# Reviewing an antibody Fv against clostridial L-dopachrome isomerase

The target is L-dopachrome isomerase from Clostridia, possibly a single domain of it.

Target sequence: MPFINVKISENLSDTQVDNIKSRLGKAISLIPGKSEAWLMVNIQDNCKLYFKGTNDKPTAFTDVSIFGSAAKSDCENLTAAVCDILSEEASVPSDRSYVKFKFSDKWGYDGYMF

Starting design: VH: DVQLQESGPGLVKPSQSLSLTCSVTGYSISRAAFLNWIRQFPGNKLEWMGYIYIRDVTGYNPSLKNRVSITRDTSKNQFFLKLNSVTAEDTARYYCTRDDVALDYWGQGTLVTVSA VL: DIVMTQSQKFMSTSVGDRVSITCKASQNVSGFVAWYQQKPGQSPKLLIYSASRRHTGVPDRFTGSGSGTDFTLTINNMKSEDLADYFCQQDYDGLLTFGAGTKLELK

Folding the sequences together gives this model.
């Protein structure tokens, strides 16, 4: 049960959004026990993102929420994938891309808790 | 301009290992795309063998029972297939592919025959 | 394994026809289906991904539809260069599987 929430400064076409969504869907399996089957993705474009005091280059912040836990090495793999996908699809330099992980043992679905 | 080209021996003896190289131009294999090996048997059946991904993460078809390994050399922009303990049933055309949103680039394929 | 079934191995058609090729998944694969065209002596070429999205350079006469278990590739105004084998493929669970293919032939 993962959620990937992407905030991007750039305006994205429908094709860019679909490509990012699909490639993130493939990449989530880098976290053991996670797959696109339970993945939710949000892609929010046209965000007013400032990094190091500036907004003059493409910038992104990605939140990854995970039910359960993951090893740091798996998070490193997914971070590399996220940064590269956003670099290729949205022209966000990797040095202007944050990826942050949150882990929870409280995750609801269909009116119940897992 | 993305091109993939398979290379390796066309004939392999039973019980030996099959080794193939995929040479890639127009795309850096260090990027976040899945690089796959897929084979096509006589009769046209397609079988996915496995992938290598960013940071050398691999995944394999369980039906190959740990006979398969996929590696890469990013400095040469090449990735490799090794299939151990081959039999005549491994006779097929072997393709390397890129999987970005789907299998959008395929090599020409190389025929590998396993025969005594 | 998720089995992708293309029930028609061969389909007879004529230039100008509307042709529909079907593919059934053994379980719900949502929209994670792609379609490939393969001509004799050539490697497969991507036509459709995500069930309905055309790959760059694919003519508008190719359309994909379906979700869940039932998928269709439709060729409107069939042309002679469209005579080929067509394969569906799923990528729902990270274990890629293909249909056995459907060959289009002239009547």
């Amino acid at each position: 049960m993962p959620f990937i929430n992407v905030k991007i400064s750039e305006n994205l076409s429908d094709t860019q959004v679909d490509n990012i969504k699909s490639r993130l869907g493939k990449a989530i399996s880098l976290i053991p026990g996670k797959s696109e089957a339970w993945l939710m993705v949000n892609i929010q474009d046209n965000c007013k993102l400032y990094f190091k005091g500036t907004n003059d280059k493409p910038t992104a912040f990605t939140d990854v929420s995970i039910f359960g836990s993951a090893a740091k090495s798996d998070c490193e793999n997914l971070t590399a994938a996220v940064c590269d996908i956003l670099s290729e699809e949205a022209s966000v330099p990797s040095d202007r891309s944050y990826v942050k992980f949150k882990f929870s043992d409280k995750w609801g679905y269909d009116g119940y808790m897992f | 301009d993305v091109q993939l080209q398979e290379s390796g021996p066309g004939l392999v003896k039973p019980s030996q290992s099959l080794s193939l190289t995929c040479s890639v131009t127009g795309y850096s294999i260090s990027r976040a795309a899945f690089l796959n090996w897929i084979r096509q048997f006589p009769g046209n059946k397609l079988e996915w063998m496995g992938y290598i991904y960013i940071r050398d993460v691999t995944g394999y078809n369980p039906s190959l029972k740990n006979r398969v390994s996929i590696t890469r050399d990013t400095s040469k922009n090449q990735f490799f297939l090794k299939l151990n303990s081959v039999t005549a049933e491994d006779t097929a055309r072997y393709y390397c592919t890129r999987d970005d949103v789907a299998l959008d680039y395929w090599g020409q394929g190389t025929l590998v025959t396993v025969s005594a | 394994d998720i089995v992708m079934t293309q029930s028609q191995k061969f389909m007879s058609t004529s230039v100008g026809d509307r042709v529909s090729i079907t593919c059934k998944a053994s379980q719900n694969v949502s929209g994670f289906v792609a379609w490939y065209q393969q001509k004799p002596g050539q490697s497969p070429k991507l036509l459709i991904y995500s069930a309905s999205r055309r790959h760059t350079g694919v003519p508008d006469r190719f359309t994909g539809s379906g979700s869940g278990t039932d998928f269709t590739l439709t060729i409107n105004n069939m042309k002679s260069e469209d005579l080929a084998d067509y394969f569906c493929q799923q990528d729902y669970d990270g274990l890629l599987t293909f249909g056995a293919g459907t060959k289009l032939e002239l009547k």

The heavy chain (HC) and light chain (LC) are each numbered sequentially. All structures and outcomes here are computed, and none is measured in a laboratory.

The starting design lies across two target helices. On one, HC D99 and LC D91 pair with target K26, HC D100 with R23, and LC R53 with D18. On the other, HC I54 rests on target A80, A81 and D84, flanked by HC R55 and R31. LC F32 and Y92 reach the target loop at E36 and A37. Each mutant is built from and compared with the incumbent, the best design so far.

## The charged flanks

The first mutant combines HC R55→F and LC R53→Q. HC R55 forms a salt bridge with target E76 and hydrogen-bonds to N77, while LC R53 pairs with D18. After these replacements, predicted affinity is far lower. No reliable binding arrangement emerges. Removing both positive partners of these acids is a plausible cause, though their shares cannot be separated.

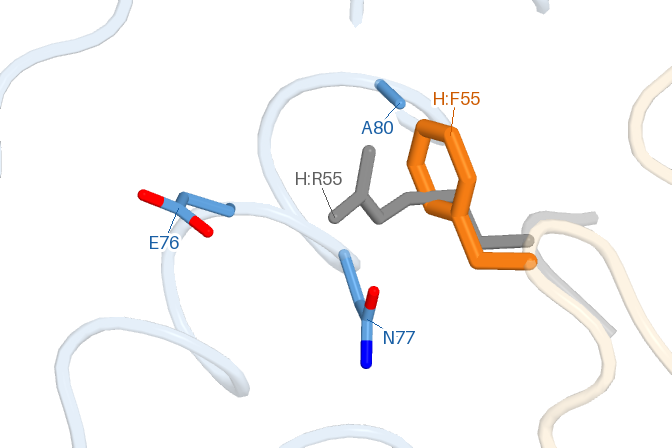
HC R55→F beside target E76, N77 and A80, with the old side chain gray, the new one orange and target residues blue. Throughout, dashed lines are the polar contacts of just the one model drawn; only those that persist from model to model count as bonds in the text.

HC F34→V and HC R55→S alter the phenyl ring lying against target K26 and the arginine paired with E76. The pair is likely detrimental to binding. HC V34 still meets K26 and HC S55 keeps a hydrogen bond to N77, but the E76 salt bridge disappears, as does the one between HC D100 and target R23. Those losses may explain the decline.

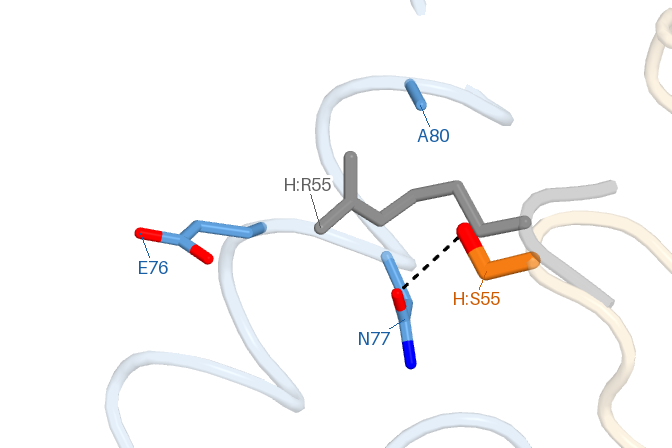
HC R55→S with target E76, N77 and A80.

## The light chain and its heavy-chain neighbours

LC F32→Y adds a hydroxyl to a ring that rests against target E36. This mutant is predicted to engage the target more tightly and becomes the incumbent. The tyrosine hydrogen-bonds to target K21 and E36 and touches S22, while LC R53 gains a hydrogen bond to T15. These polar contacts apparently outweigh a few lost by the heavy chain.

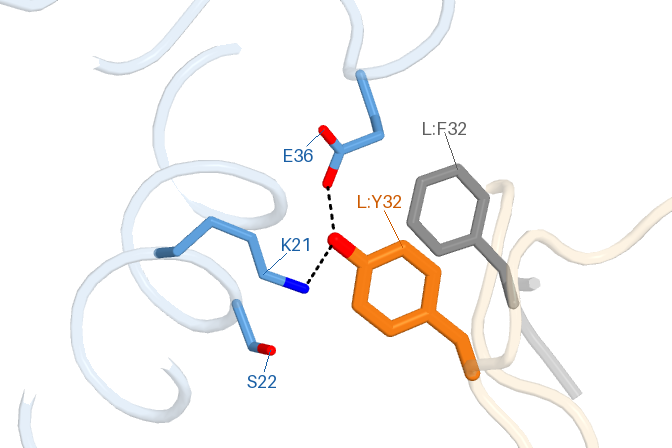
LC F32→Y with target K21, S22 and E36.

HC V57→A, HC V101→L and LC Y32→I come together. The valines touch target L30 and N19/R23 respectively, and the tyrosine bonds to K21 and E36. With all three applied, modelled binding goes down. HC L101 keeps the same partners, but HC A57 only grazes L30, and LC I32 touches E36 without hydrogen bonds. Either of the latter changes could account for the drop.

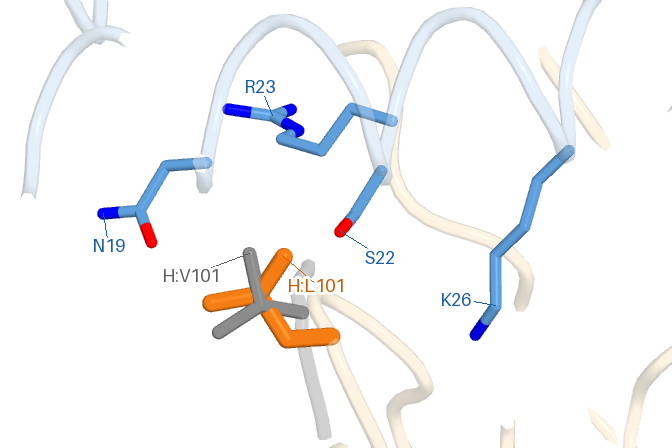
HC V101→L with target N19, S22, R23 and K26.

LC R53→K and LC Y92→V replace an arginine engaging target T15 and D18 and a tyrosine now touching E36. This mutant is a worse predicted binder than the incumbent. The lysine keeps the D18 salt bridge but loses the T15 hydrogen bond, and the valine finds no lasting partner. The two losses may matter jointly in this background.

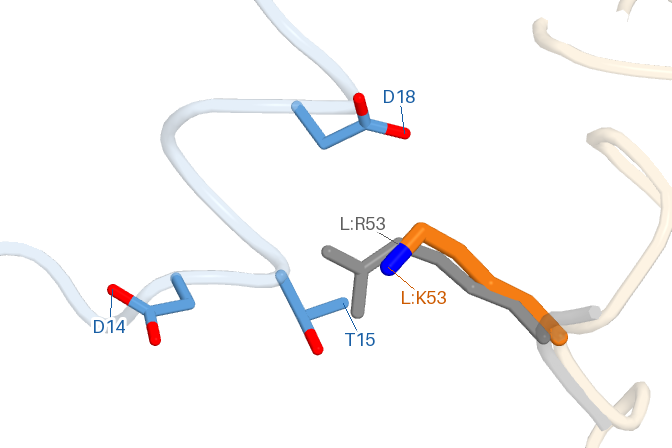
LC R53→K with target D14, T15 and D18.

HC F34→N and LC Y49→N remove two rings, one against target K26 and one in the framework, brushing T15 and N19. The computed effect on binding is a reduction. HC N34 scarcely reaches K26, and LC N49 has no persistent target contact. A small amide probably covers the lysine's hydrocarbon stem less well than a ring, although the framework replacement may also contribute.

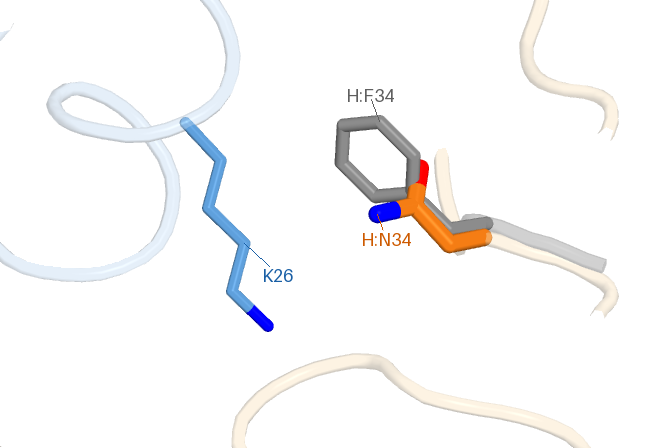
HC F34→N with target K26.

## Around the target's helices

HC R31→K changes an arginine that, in the incumbent, hydrogen-bonds to target S87 and pairs with E88. After this replacement, predicted affinity is about the same, and the incumbent stays. The lysine only skims D84 and E88, suggesting that the arginine's bonds add little overall.

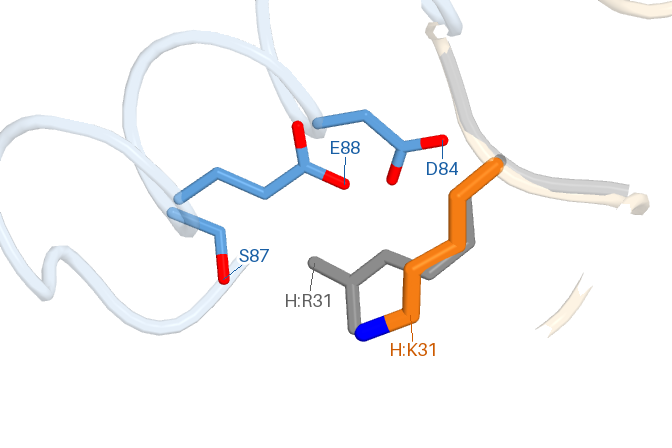
HC R31→K with target D84, S87 and E88.

The next mutant carries HC R31→G, HC D100→L and LC Y32→F. The arginine engages target S87 and E88, the aspartate touches R23 close to E89, and the tyrosine bonds to K21 and E36. The set is likely beneficial for binding, and all three replacements carry forward. Glycine makes little contact, phenylalanine retains only its packing on E36, and leucine lies against R23. Relief of repulsion from E89 may offset the lost bonds, but this mutant cannot assign the credit.

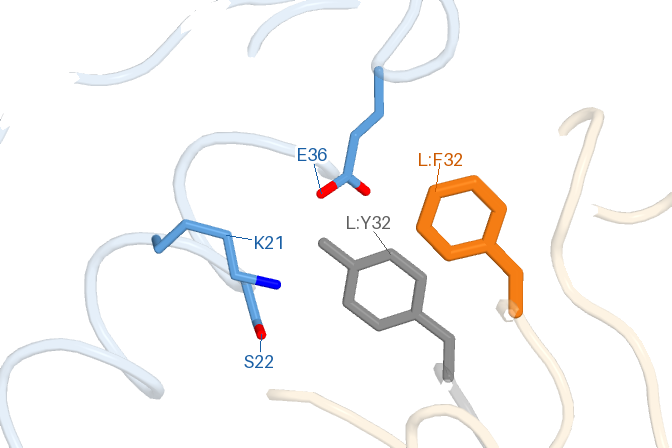
LC Y32→F with target K21, S22 and E36.

HC I54→N, LC F32→E and LC S50→Y alter residues that respectively cover target A80, A81 and D84, rest on E36, and brush S22. The mutant is predicted to engage the target far less tightly. HC N54 hydrogen-bonds to D84 but gives up the alanine patch, and LC E32 puts acid beside acid at E36. LC Y50 bonds to the S22 backbone. Lost hydrophobic packing and added repulsion probably outweigh the new bonds.

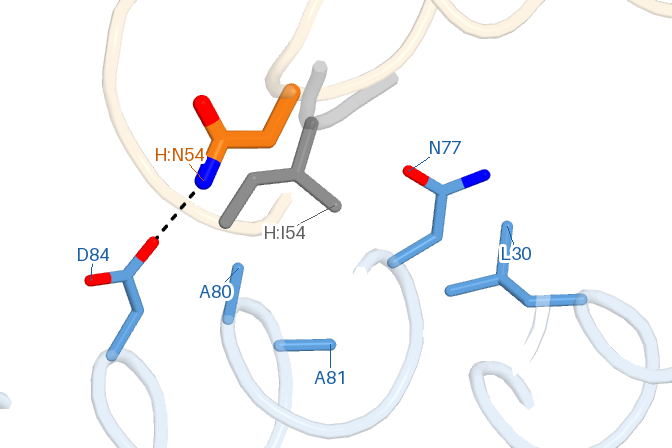
HC I54→N with target L30, N77, A80, A81 and D84.

HC Y27→N and HC G31→E replace a tyrosine that now packs against and hydrogen-bonds to target E88, and a glycine skimming D84 and E88. With both applied, modelled binding goes down sharply. HC N27 loses contact, while HC E31 sits against E88. That target glutamate trades a hydrogen-bond partner for a like charge, and either change could be costly.

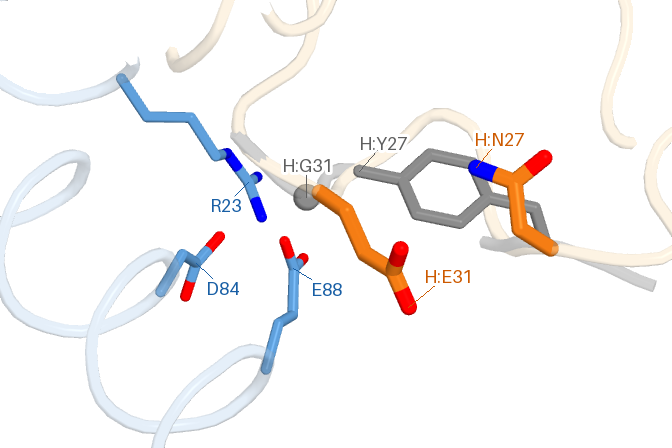
HC G31→E and HC Y27→N with target R23, D84 and E88.

## The light-chain rim

LC Y92→V, this time alone, removes a ring resting on target A37. The mutant is about as good a predicted binder as the incumbent, which is retained. Valine only brushes target S35, E36 and A37, so the ring seems dispensable in this background.

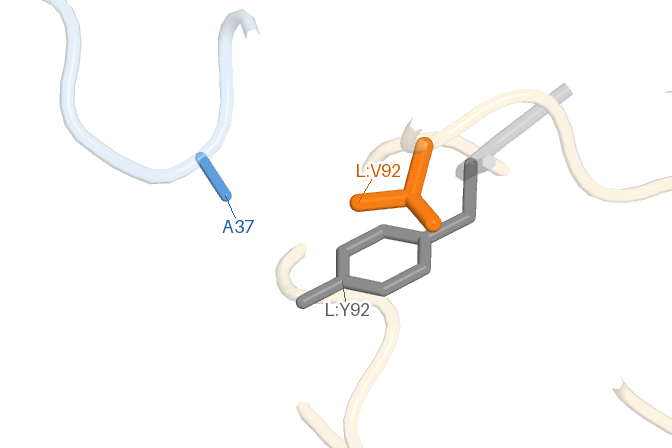
LC Y92→V with target A37.

HC L35→W and LC R53→K change a leucine with no lasting target contact and an arginine paired with target D18. The computed effect on binding is an improvement, making this mutant the incumbent. The lysine keeps the salt bridge and packs on D18, despite lying near target K21. HC A32 gains contact with I85, while HC L100 loosens from R23. The tryptophan has no steady target contact and might act by reshaping nearby loops, but the contacts do not clearly explain the gain.

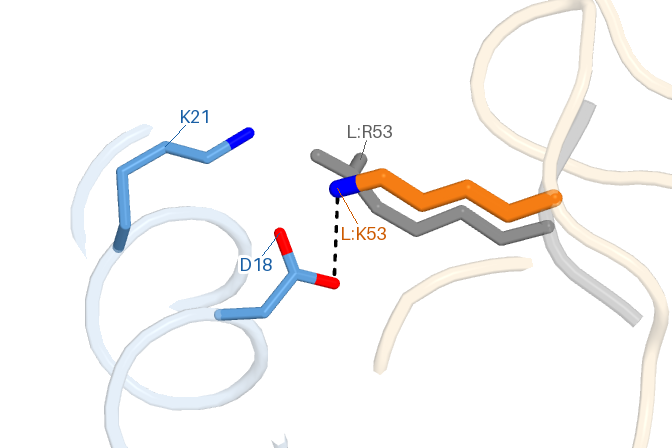
LC R53→K with target D18 and K21.

## The pocket near target R23

HC L100→Y replaces a leucine that now only grazes target R23, K26 and E88. After this replacement, predicted affinity is essentially unchanged, so leucine stays. Tyrosine hydrogen-bonds to R23 and E89 and packs against R23 and E88. Those bonds may merely repay the cost of displacing water from polar groups.

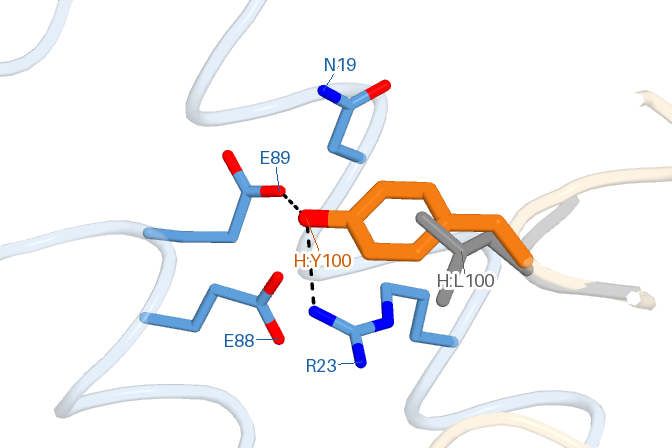
HC L100→Y with target N19, R23, E88 and E89.

HC A32→T comes with LC Y49→I. The alanine nestles against target A81, D84 and I85, its backbone bonding to R23 and D84, while the tyrosine brushes D18. The pair is likely detrimental to binding. Threonine keeps these partners, but HC Y53, I54 and R55 each lose a contact with the A81 helix, and LC I49 has no stable target contact. The larger threonine may displace the neighbouring loop, though the framework replacement could also be responsible.

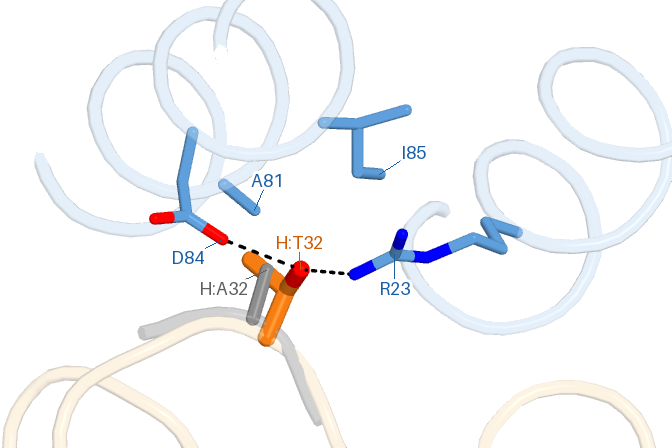
HC A32→T with target R23, A81, D84 and I85.

HC L100→D restores the starting aspartate in place of the leucine skimming target R23, K26 and E88. This mutant is predicted to engage the target far less tightly. Aspartate forms a salt bridge with R23 but also sits close to E89. Since leucine and tyrosine fare alike here, the negative charge is the probable liability, which suggests that its earlier removal helped.

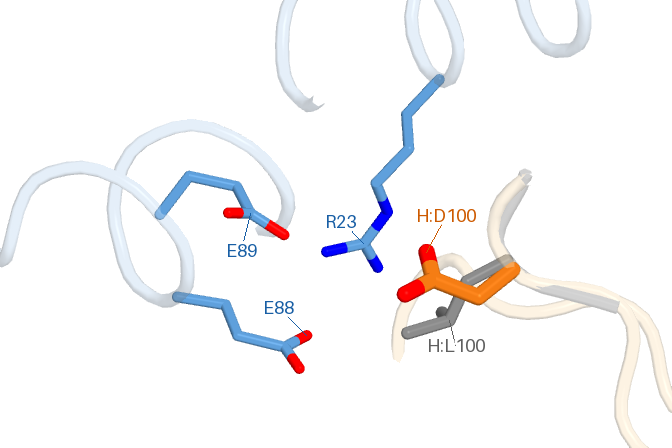
HC L100→D with target R23, E88 and E89.

## What the target asks of a binder

The best design overall carries HC R31→G, L35→W and D100→L with LC R53→K. Its predicted binding is far better than the starting design's, and its modelled interface is confident.

Best design: VH: DVQLQESGPGLVKPSQSLSLTCSVTGYSISGAAFWNWIRQFPGNKLEWMGYIYIRDVTGYNPSLKNRVSITRDTSKNQFFLKLNSVTAEDTARYYCTRDLVALDYWGQGTLVTVSA VL: DIVMTQSQKFMSTSVGDRVSITCKASQNVSGFVAWYQQKPGQSPKLLIYSASKRHTGVPDRFTGSGSGTDFTLTINNMKSEDLADYFCQQDYDGLLTFGAGTKLELK

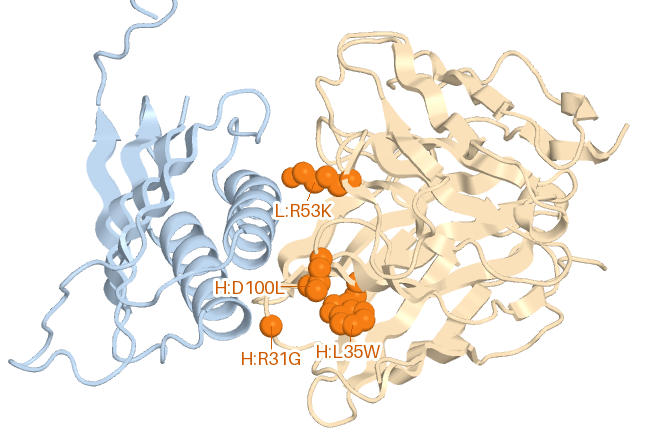
The whole final complex, with the target pale blue, the binder pale orange and side chains that differ from the start shown as orange spheres.

The predictions favor positive residues at both flanks: HC R55 for target E76, and lysine or arginine at LC 53 for D18. Between them, they favor hydrophobic cover from HC I54, Y53 and V57 over target A80, A81 and L30, a small HC A32 beside D84, and HC Y27 at E88. Target K26 is held by the HC F34 ring and by HC D99 and LC D91, two acids never varied. Much of this evidence comes from combined replacements, so individual requirements remain tentative.

At LC 32, the predictions favor an aromatic ring, with tyrosine ahead of phenylalanine in their one direct comparison. HC 100 accepts uncharged leucine or tyrosine, while HC 31 and LC 92 tolerate some losses of contact. The clearest thing to avoid is an acid facing the target's acids: at HC 100 near E89, even with a salt bridge to R23, and probably at HC 31 near E88 and LC 32 near E36.